# Side-chain swaps in a nanobody against ribosome-binding factor A

A leucine on a surface loop is the landmark of this site on bacterial ribosome-binding factor A, a protein that helps the small ribosomal subunit mature. Around it lie threonine-bearing strands and helices with both hydrophobic and charged side chains.

Target sequence: MADRIGKPVSQRQLRVGEMIRQSLGMIFARNEAKVPNLETNTITVTEVKMSQDLKIAKAYVLPLGGKDSELVIKKLKECSFLIRKALSKKIIMKYLPKILFAKDDSFEYAEKIENLIKQTNK

Starting nanobody sequence: QLQLVESGGGLVQAGGSLRLSCTASGSLIQMGWFRQGPGKEREFVAVINLLFGVTYYVDSVKGRFTISRDNAKNTLYLQMNSLKSEDTAVYYCAALQRTGKYYRDYWGKGTRVTVSS

The predicted pose of the binder on its target:
């Protein structure tokens, strides 16, 4: 009942998230998923957040080289089955989670807030 | 505020060699080389993932190019051997830095490589 109101992330969510982050990171670095027309070896998996039931893994990514992050996300989403197949070879889980991809824009957001603060102080 | 400075570009005959250098410091996660040929989009050449200790190359340069890093000098290298005219491009150094919990990429201004027949 309190689960929907601010329940903290469990240690199991954190451990599974970090395991998947490391595995996806290696898969990308070695181009093991063989995503067509996408150089995954230039893409860093910065964080993986797990749902409470561990059925969904949201992977945050940042491409090196200035590629359009929206196009990268679209391509990763389109080829998620290849990525899940590669992940299934790296880790042993009863049920492999669905993998969602999102842009890591946390630095861009923090920089935007900092600039707004500087403007208000002037 | 990481500044990447490339050097080592120039004019070379086909079959020749060049070594590019790029100095960068800080907590770097990944470094790499990209290139942009005349009238073409920027393309990946080689990357070194410092977290996993993995190097990777685009197929067209495998066996001819070697990426490496000298940690003591904070310098990334690209050794380019058996150069071909299609390797003519501006070569860019790029790095991914981790600062606290944030990740940010940085780019150099590029160094020109011209391979003549």
């Amino acid at each position: 009942m309190a689960d929907r109101i601010g329940k903290p992330v469990s240690q199991r969510q954190l451990r599974v998230g970090e395991m998947i982050r490391q595995s996806l990171g290696m898969i990308f670095a070695r181009n093991e998923a063989k995503v067509p027309n996408l150089e995954t070896n230039t893409i860093t998996v910065t964080e993986v957040k797990m749902s409470q039931d561990l059925k969904i893994a949201k992977a945050y990514v940042l491409p090196l080289g200035g590629k359009d992050s929206e196009l990268v996300i679209k391509k990763l989403k389109e080829c998620s089955f290849l990525i899940r197949k590669a992940l299934s070879k790296k880790i042993i889980m009863k049920y492999l989670p669905k993998i969602l991809f999102a842009k890591d824009d946390s630095f861009e957001y923090a920089e935007k807030i900092e600039n707004l603060i500087k403007q208000t102080n002037k | 505020q990481l500044q990447l400075v490339e050097s080592g570009g120039g004019l070379v005959q086909a079959g020749g060699s060049l070594r590019l250098s790029c100095t960068a410091s800080g907590s770097l996660i990944q470094m790499g080389w990209f290139r942009q040929g005349p009238g073409k989009e920027r393309e990946f050449v080689a990357v070194i993932n410092l977290l996993f200790g993995v190097t990777y190359y685009v197929d067209s340069v495998k066996g001819r190019f070697t990426i490496s890093r000298d940690n003591a000098k904070n310098t990334l290298y690209l050794q380019m051997n058996s150069l071909k005219s299609e390797d003519t491009a501006v070569y860019y150094c790029a790095a991914l830095q981790r600062t606290g919990k944030y990740y940010r990429d940085y780019w150099g201004k590029g160094t020109r490589v011209t391979v003549s027949s």

All structures and effects on binding here are computed, so treat them as plausible estimates rather than measurements. Residues are numbered sequentially along each chain, not by an antibody scheme. Every swap is in the binder, and each candidate is built on and compared with the running best, initially the starting nanobody.

1. If A94W and D105E are the only differences from the running best, does predicted binding stay the same? Result: No, it falls sharply. At the base of the binder's CDR3 loop, Ala94 rests against target Leu64, while Asp105 only grazes the target loop from Pro63 to Gly66. The candidate cannot be placed reliably on the target. Tryptophan may crowd Leu64, but this pair alone cannot separate the two swaps.

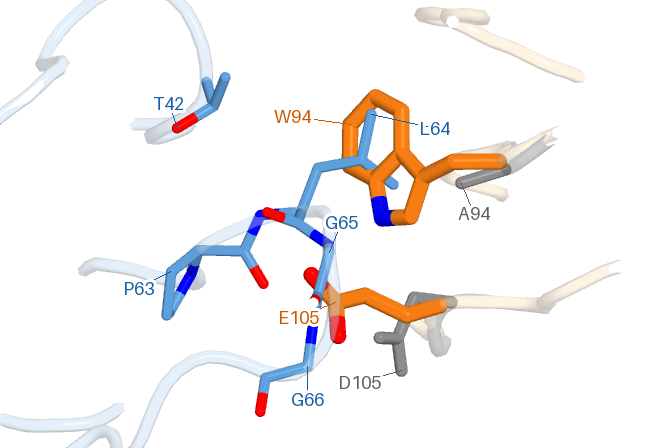
A94W and D105E are overlaid on the earlier pose near target Leu64 and Gly65, with old side chains gray, new ones orange and target residues blue. These views use one predicted model apiece and draw its polar contacts as dashes; the description keeps to bonds found in a majority of the models.

2. For the candidate with L96Y and Y102A, which way does predicted binding move? Result: Steeply downward. In CDR3, Leu96 lies against target Thr44 and Leu62, and Tyr102 covers Ser106, Phe107 and Ala110 on a target helix. No dependable binding pose emerges. Extra bulk at the first site, a missing ring at the second, or both could be responsible.

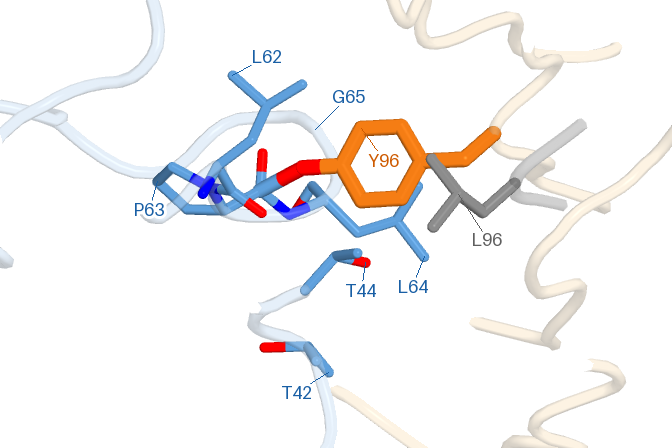
L96Y is shown with target Thr44, Leu62 and Leu64.

3. Do A95R and R104N make the nanobody a weaker predicted binder? Result: Yes, much weaker. Binder Ala95 skims target Leu64, and binder Arg104 leans on target Phe107. The candidate's placement is uncertain. Arginine's flat, charged tip suits an aromatic ring that asparagine may not reach, though the large new side chain at 95 could also be at fault.

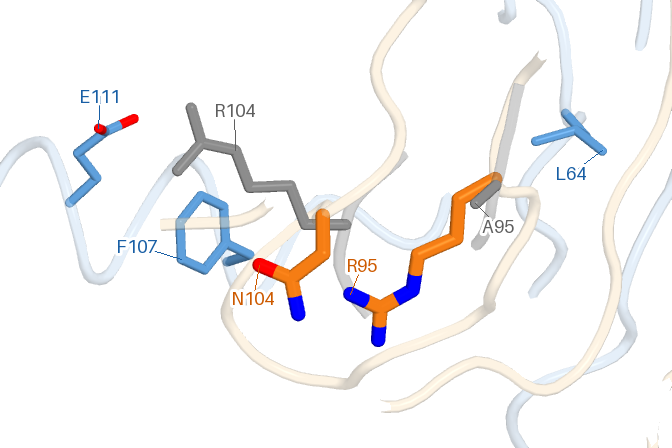
A95R and R104N are overlaid on the earlier pose near target Leu64, Phe107 and Glu111.

4. With F52L as the only change, is binding expected to hold steady? Result: No, it decreases. In CDR2, Phe52 lies across Gly25 and Met26 of a target helix, whereas leucine reaches only Met26. Glycine leaves a flat patch that a ring probably covers better. A new hydrogen bond from binder Gln30 to target Thr44 does not make up the difference.

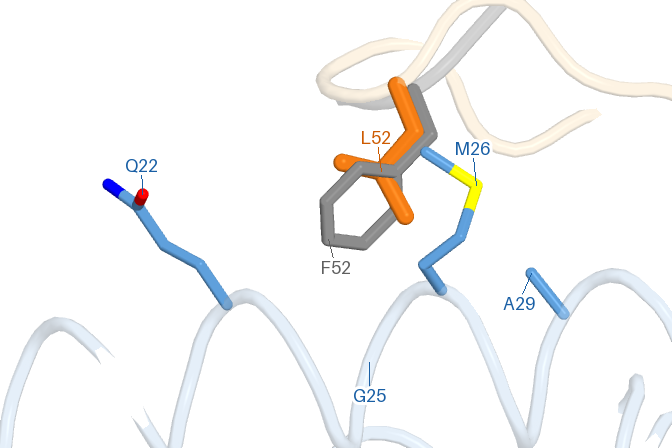
F52L is shown beside target Gly25 and Met26.

5. In which direction does V54E shift modelled binding? Result: Far downward. Val54 of CDR2 sits against target Arg30, and with glutamate there the nanobody finds no reliable pose. Opposite charges might seem a natural match, but valine probably uses the arginine's hydrocarbon stem, where a carboxylate fits poorly.

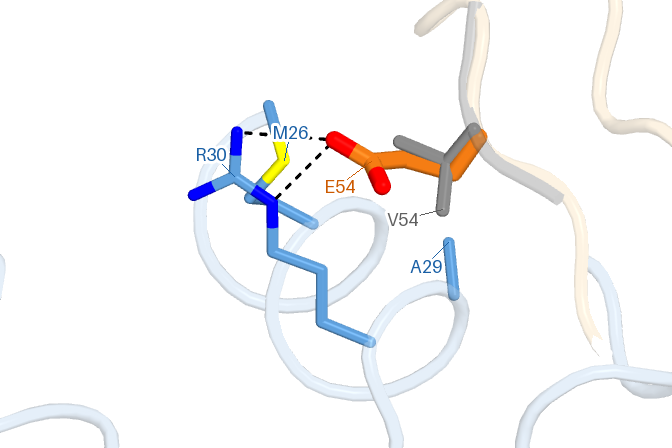
V54E is shown with target Met26, Ala29 and Arg30.

6. Does Y103D weaken predicted binding? Result: Yes, greatly. Tyr103 of CDR3 rests on Thr46 in a target strand, and the aspartate candidate has no trustworthy placement. Losing the ring's broad surface is a plausible cause, and a negative charge near target Asp104 may add to the cost.

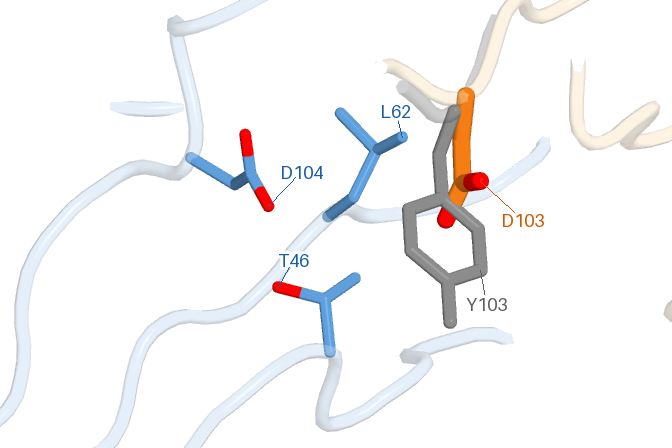
Y103D is overlaid on the earlier pose near target Thr46, Leu62 and Asp104.

7. If D105E is the sole difference, does computed binding remain the same? Result: Yes, roughly, and the swap is not kept. Where aspartate grazes the target loop, the longer glutamate contacts Leu64 and hydrogen-bonds to the Gly65 backbone. These added contacts bring no clear benefit. The neutral outcome does point to A94W as the likelier problem in candidate 1.

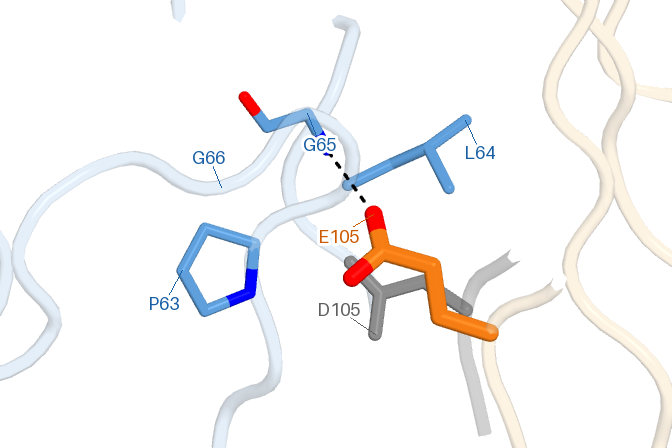
D105E is shown along the target loop from Pro63 to Gly66.

8. For L96I, what is the direction of any predicted change? Result: Upward: binding improves, and this candidate becomes the running best. Leucine touches target Thr44 and Leu62, while isoleucine meets Leu62 and Leu64. Branching closer to the backbone seems to suit this hydrophobic pair. Elsewhere, binder Gln30 gains contact with target Thr42, binder Phe44 loses target Asn41, and binder Asp105 now sits near the like-charged target Glu108.

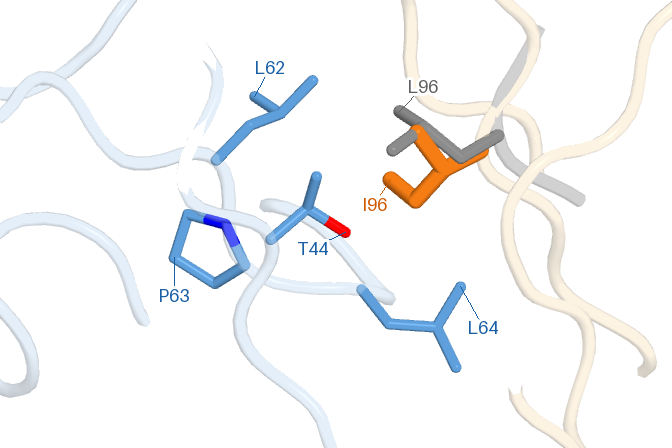
L96I is shown with target Thr44, Leu62 and Leu64.

9. Does R104Y make this a weaker binder in the prediction? Result: Yes, far weaker. Binder Arg104 lies against target Phe107, and although tyrosine could in principle stack there, no reliable complex results. Arginine's flexibility or positive charge may be what the site needs.

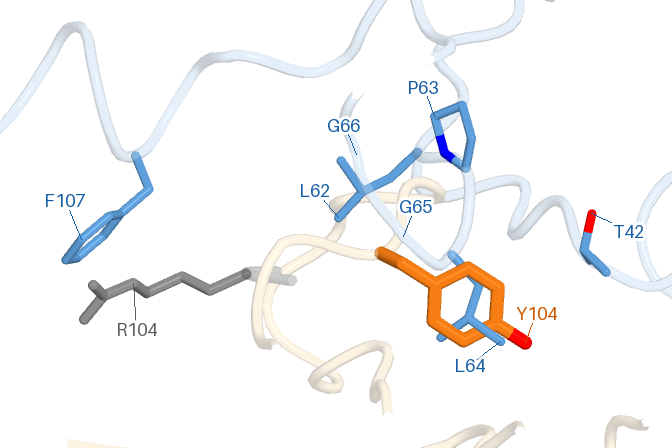
R104Y is overlaid on the earlier pose with target Phe107, Leu62 and Leu64.

10. With only A94M changed, does modelled binding stay level? Result: No, it drops heavily. Binder Ala94 already reaches target Leu64 with just a methyl group, and the methionine candidate cannot be positioned with confidence. A hydrophobic side chain suits leucine chemically, so lack of room is the likely obstacle.

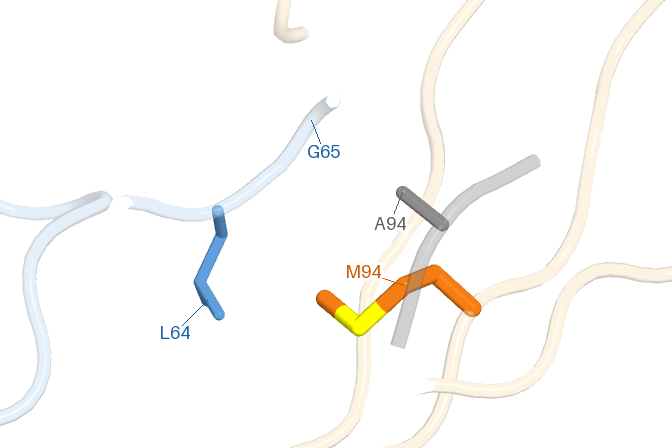
A94M is shown beside target Leu64 and Gly65.

11. Which way does Y103Q move expected binding? Result: Sharply downward. In the running best, Tyr103 spans target Thr44 and Thr46, but glutamine keeps only Thr46. Binder Gln30 gains a hydrogen bond to target Thr44 without rescuing the candidate. A broad ring probably covers the threonine methyl groups better than a flexible polar chain.

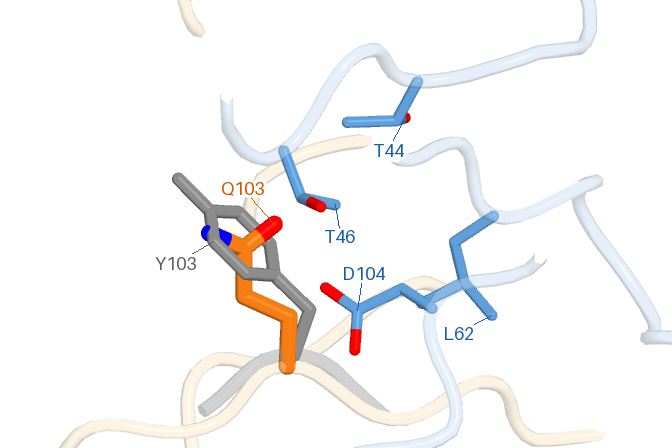
Y103Q is shown with target Thr44 and Thr46.

12. Is R104F predicted to weaken the binder? Result: Yes, severely. Phenylalanine replaces the arginine that meets target Phe107, and the pose again becomes uncertain. Since both rings fare badly, tyrosine's hydroxyl is unlikely to explain candidate 9, and the loss of arginine is the common thread.

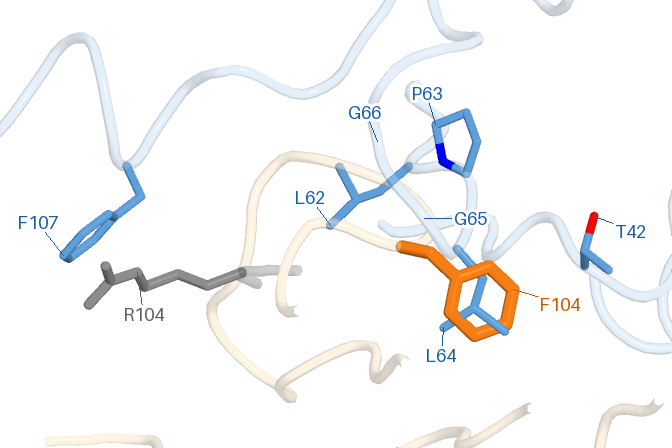
R104F is overlaid on the earlier pose with target Phe107, Leu62 and Leu64.

13. If Q30Y is the only difference, is predicted binding unchanged? Result: No, it decreases greatly. Gln30 of CDR1 hydrogen-bonds to the backbone of target Asn41 and touches Thr42 and Leu64. Tyrosine preserves all of this, and binder Asp105 and Trp107 even gain contact with target Leu64. The contacts do not explain the loss.

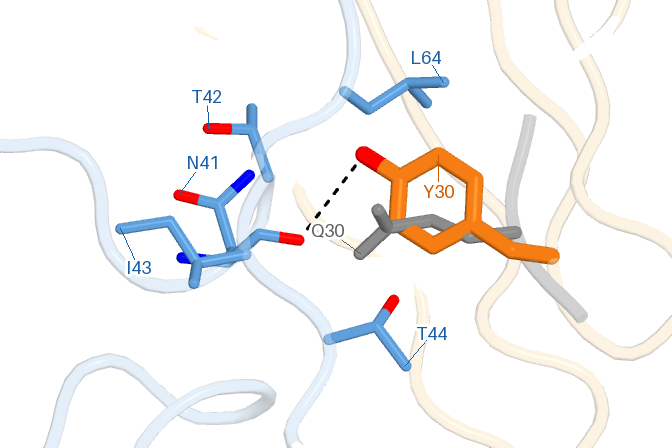
Q30Y is shown with target Asn41, Thr42 and Leu64.

14. For M31W together with A94L, where does computed binding go? Result: Far downward. Binder Met31 brushes target Leu64, while tryptophan makes no consistent target contact. Leu94 reaches target Gly65 as well as Leu64, but binder Gln30 loses Leu64 and binder Val47 loses target Asn41. Added bulk may displace these neighbors, though neither swap is tested alone.

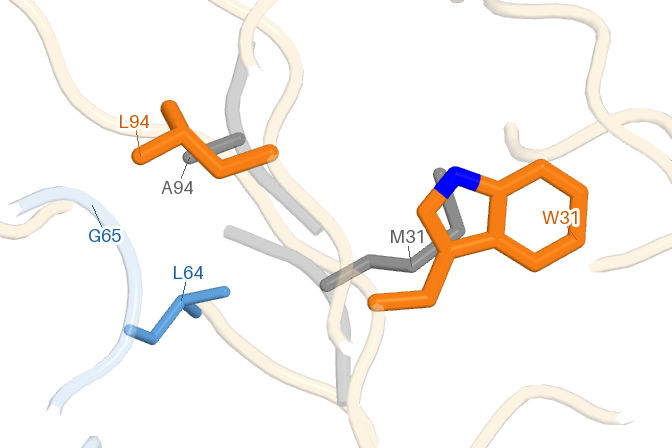
M31W and A94L are shown near target Leu64 and Gly65.

15. Does V47Y give a weaker modelled binder? Result: Yes, by a wide margin. Val47, at the approach to CDR2, nestles against target Asn41. With tyrosine there is no dependable pose, which suggests that the space is too tight for a ring.

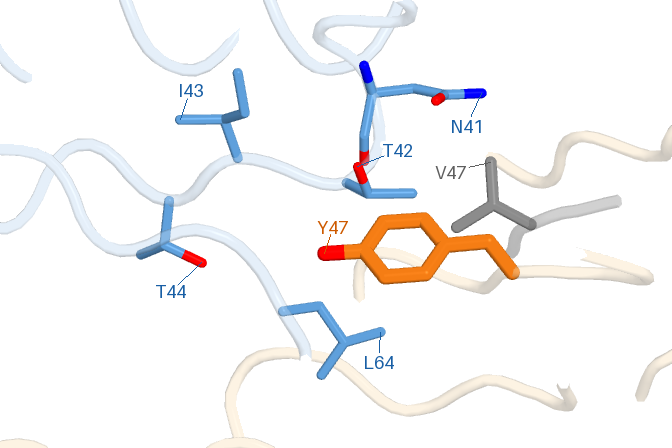
V47Y is shown with target Asn41 and Thr42.

16. With A94S and Y103R in place, does expected binding remain the same? Result: No, it falls a long way. Ser94 keeps alanine's contact with target Leu64 and adds a hydrogen bond to the Gly65 backbone. Arg103 keeps target Thr46, loses Thr44 and forms salt bridges with target Glu47 and Asp104. Meanwhile, binder Tyr56 loses its hydrogen bond to target Asn31, and binder Gln30 and Phe44 also shed contacts. The new polar pairings may not repay the lost packing, but the blame cannot be assigned to one swap.

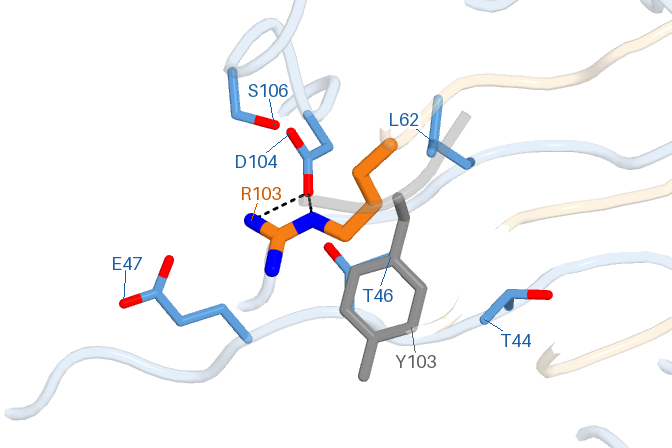
Y103R is shown with target Thr44, Thr46, Glu47 and Asp104.

17. In which direction does D105N take predicted binding? Result: Upward, and the swap joins L96I in the running best. Binder Asp105 sits near the negative target Glu108. Neutral asparagine removes that pairing, settles against target Leu64 and Gly65, and hydrogen-bonds to the backbone of Pro63 and Gly65. Its amide can donate as well as accept hydrogen bonds, a likely advantage over both aspartate and glutamate. The gain comes even though binder Tyr56 loses target Asn31 and binder Gln30 loses target Leu64.

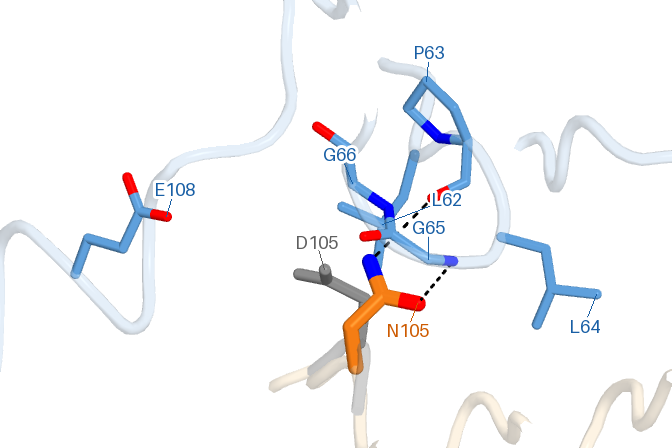
D105N is shown with target Pro63, Leu64, Gly65 and Glu108.

18. Does G32Y weaken computed binding? Result: Yes, drastically. Gly32, just after CDR1, hardly meets target Leu64. Tyrosine contacts target Thr42 and Leu64 and hydrogen-bonds to the Asn41 backbone. However, binder Gln30 loses its own hold on Asn41 and Thr42, and binder Val47 also loses Asn41. The ring appears to displace useful interactions, despite some contacts gained elsewhere.

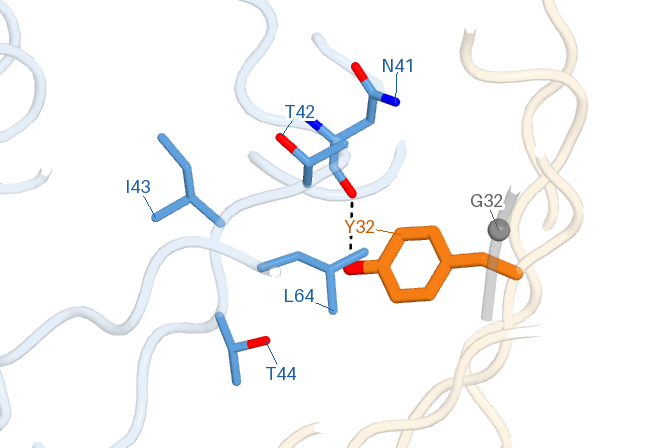
G32Y is shown with target Asn41, Thr42 and Leu64.

19. If I29V and L51E are the only differences, does predicted binding stay the same? Result: No, it increases, and both swaps enter the running best. In CDR1, valine skims target Thr44 just as isoleucine does. In CDR2, Leu51 has no consistent partner, whereas glutamate forms a salt bridge with target Arg21. Binder Gln30 also gains a hydrogen bond to target Thr44, and binder Phe52 reaches target Gln22. The salt bridge is a plausible contributor, but neither swap is isolated.

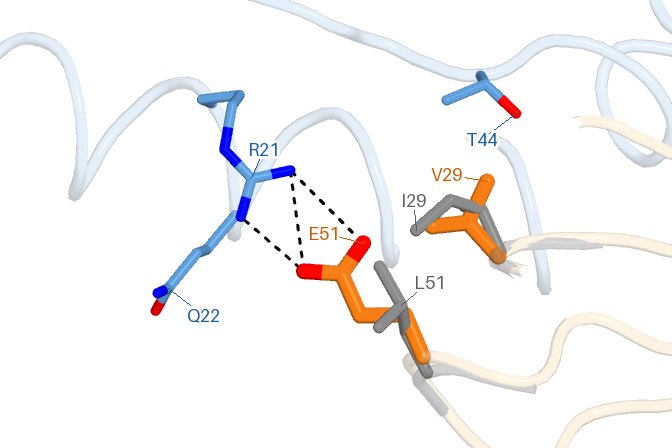
I29V and L51E are shown with target Arg21, Gln22 and Thr44.

The best design overall is candidate 19, which carries I29V, L51E, L96I and D105N. It is predicted to bind far better than the starting nanobody, and its interface is modelled with confidence.

Final sequence: QLQLVESGGGLVQAGGSLRLSCTASGSLVQMGWFRQGPGKEREFVAVINLEFGVTYYVDSVKGRFTISRDNAKNTLYLQMNSLKSEDTAVYYCAAIQRTGKYYRNYWGKGTRVTVSS

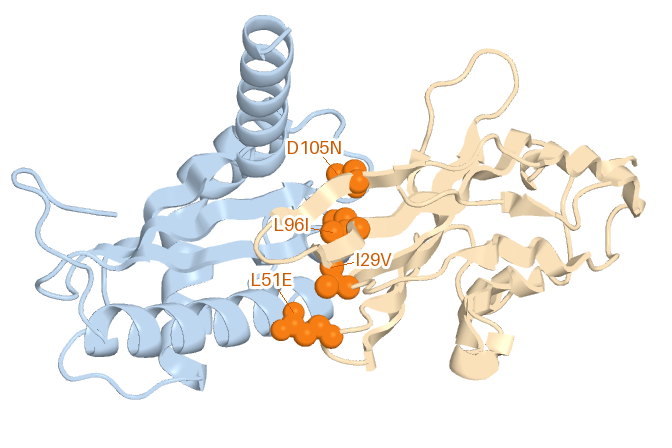
The whole final complex is shown with the target pale blue, the binder pale orange and the side chains that differ from the start as orange spheres.

The predictions favor a close fit around target Leu64, with a small alanine at binder position 94, isoleucine at 96 and a neutral amide at 105 that bonds to the target loop's backbone. They favor keeping binder Phe52 over target Gly25 and Met26, binder Tyr103 across target Thr44 and Thr46, and binder Arg104 against target Phe107. Binder Tyr102 also meets Phe107, although it is never tested alone. Elsewhere on the binder, they favor glutamine at 30, compact valines at 47 and 54 and, more tentatively, glutamate at 51 facing target Arg21.

They disfavor bulky replacements at binder positions 30, 32, 47 and 94, rings in place of Arg104, polar substitutes for Tyr103 and glutamate at 54. Extra hydrogen bonds or salt bridges do not by themselves promise better predicted binding, especially when existing packing is lost along the way.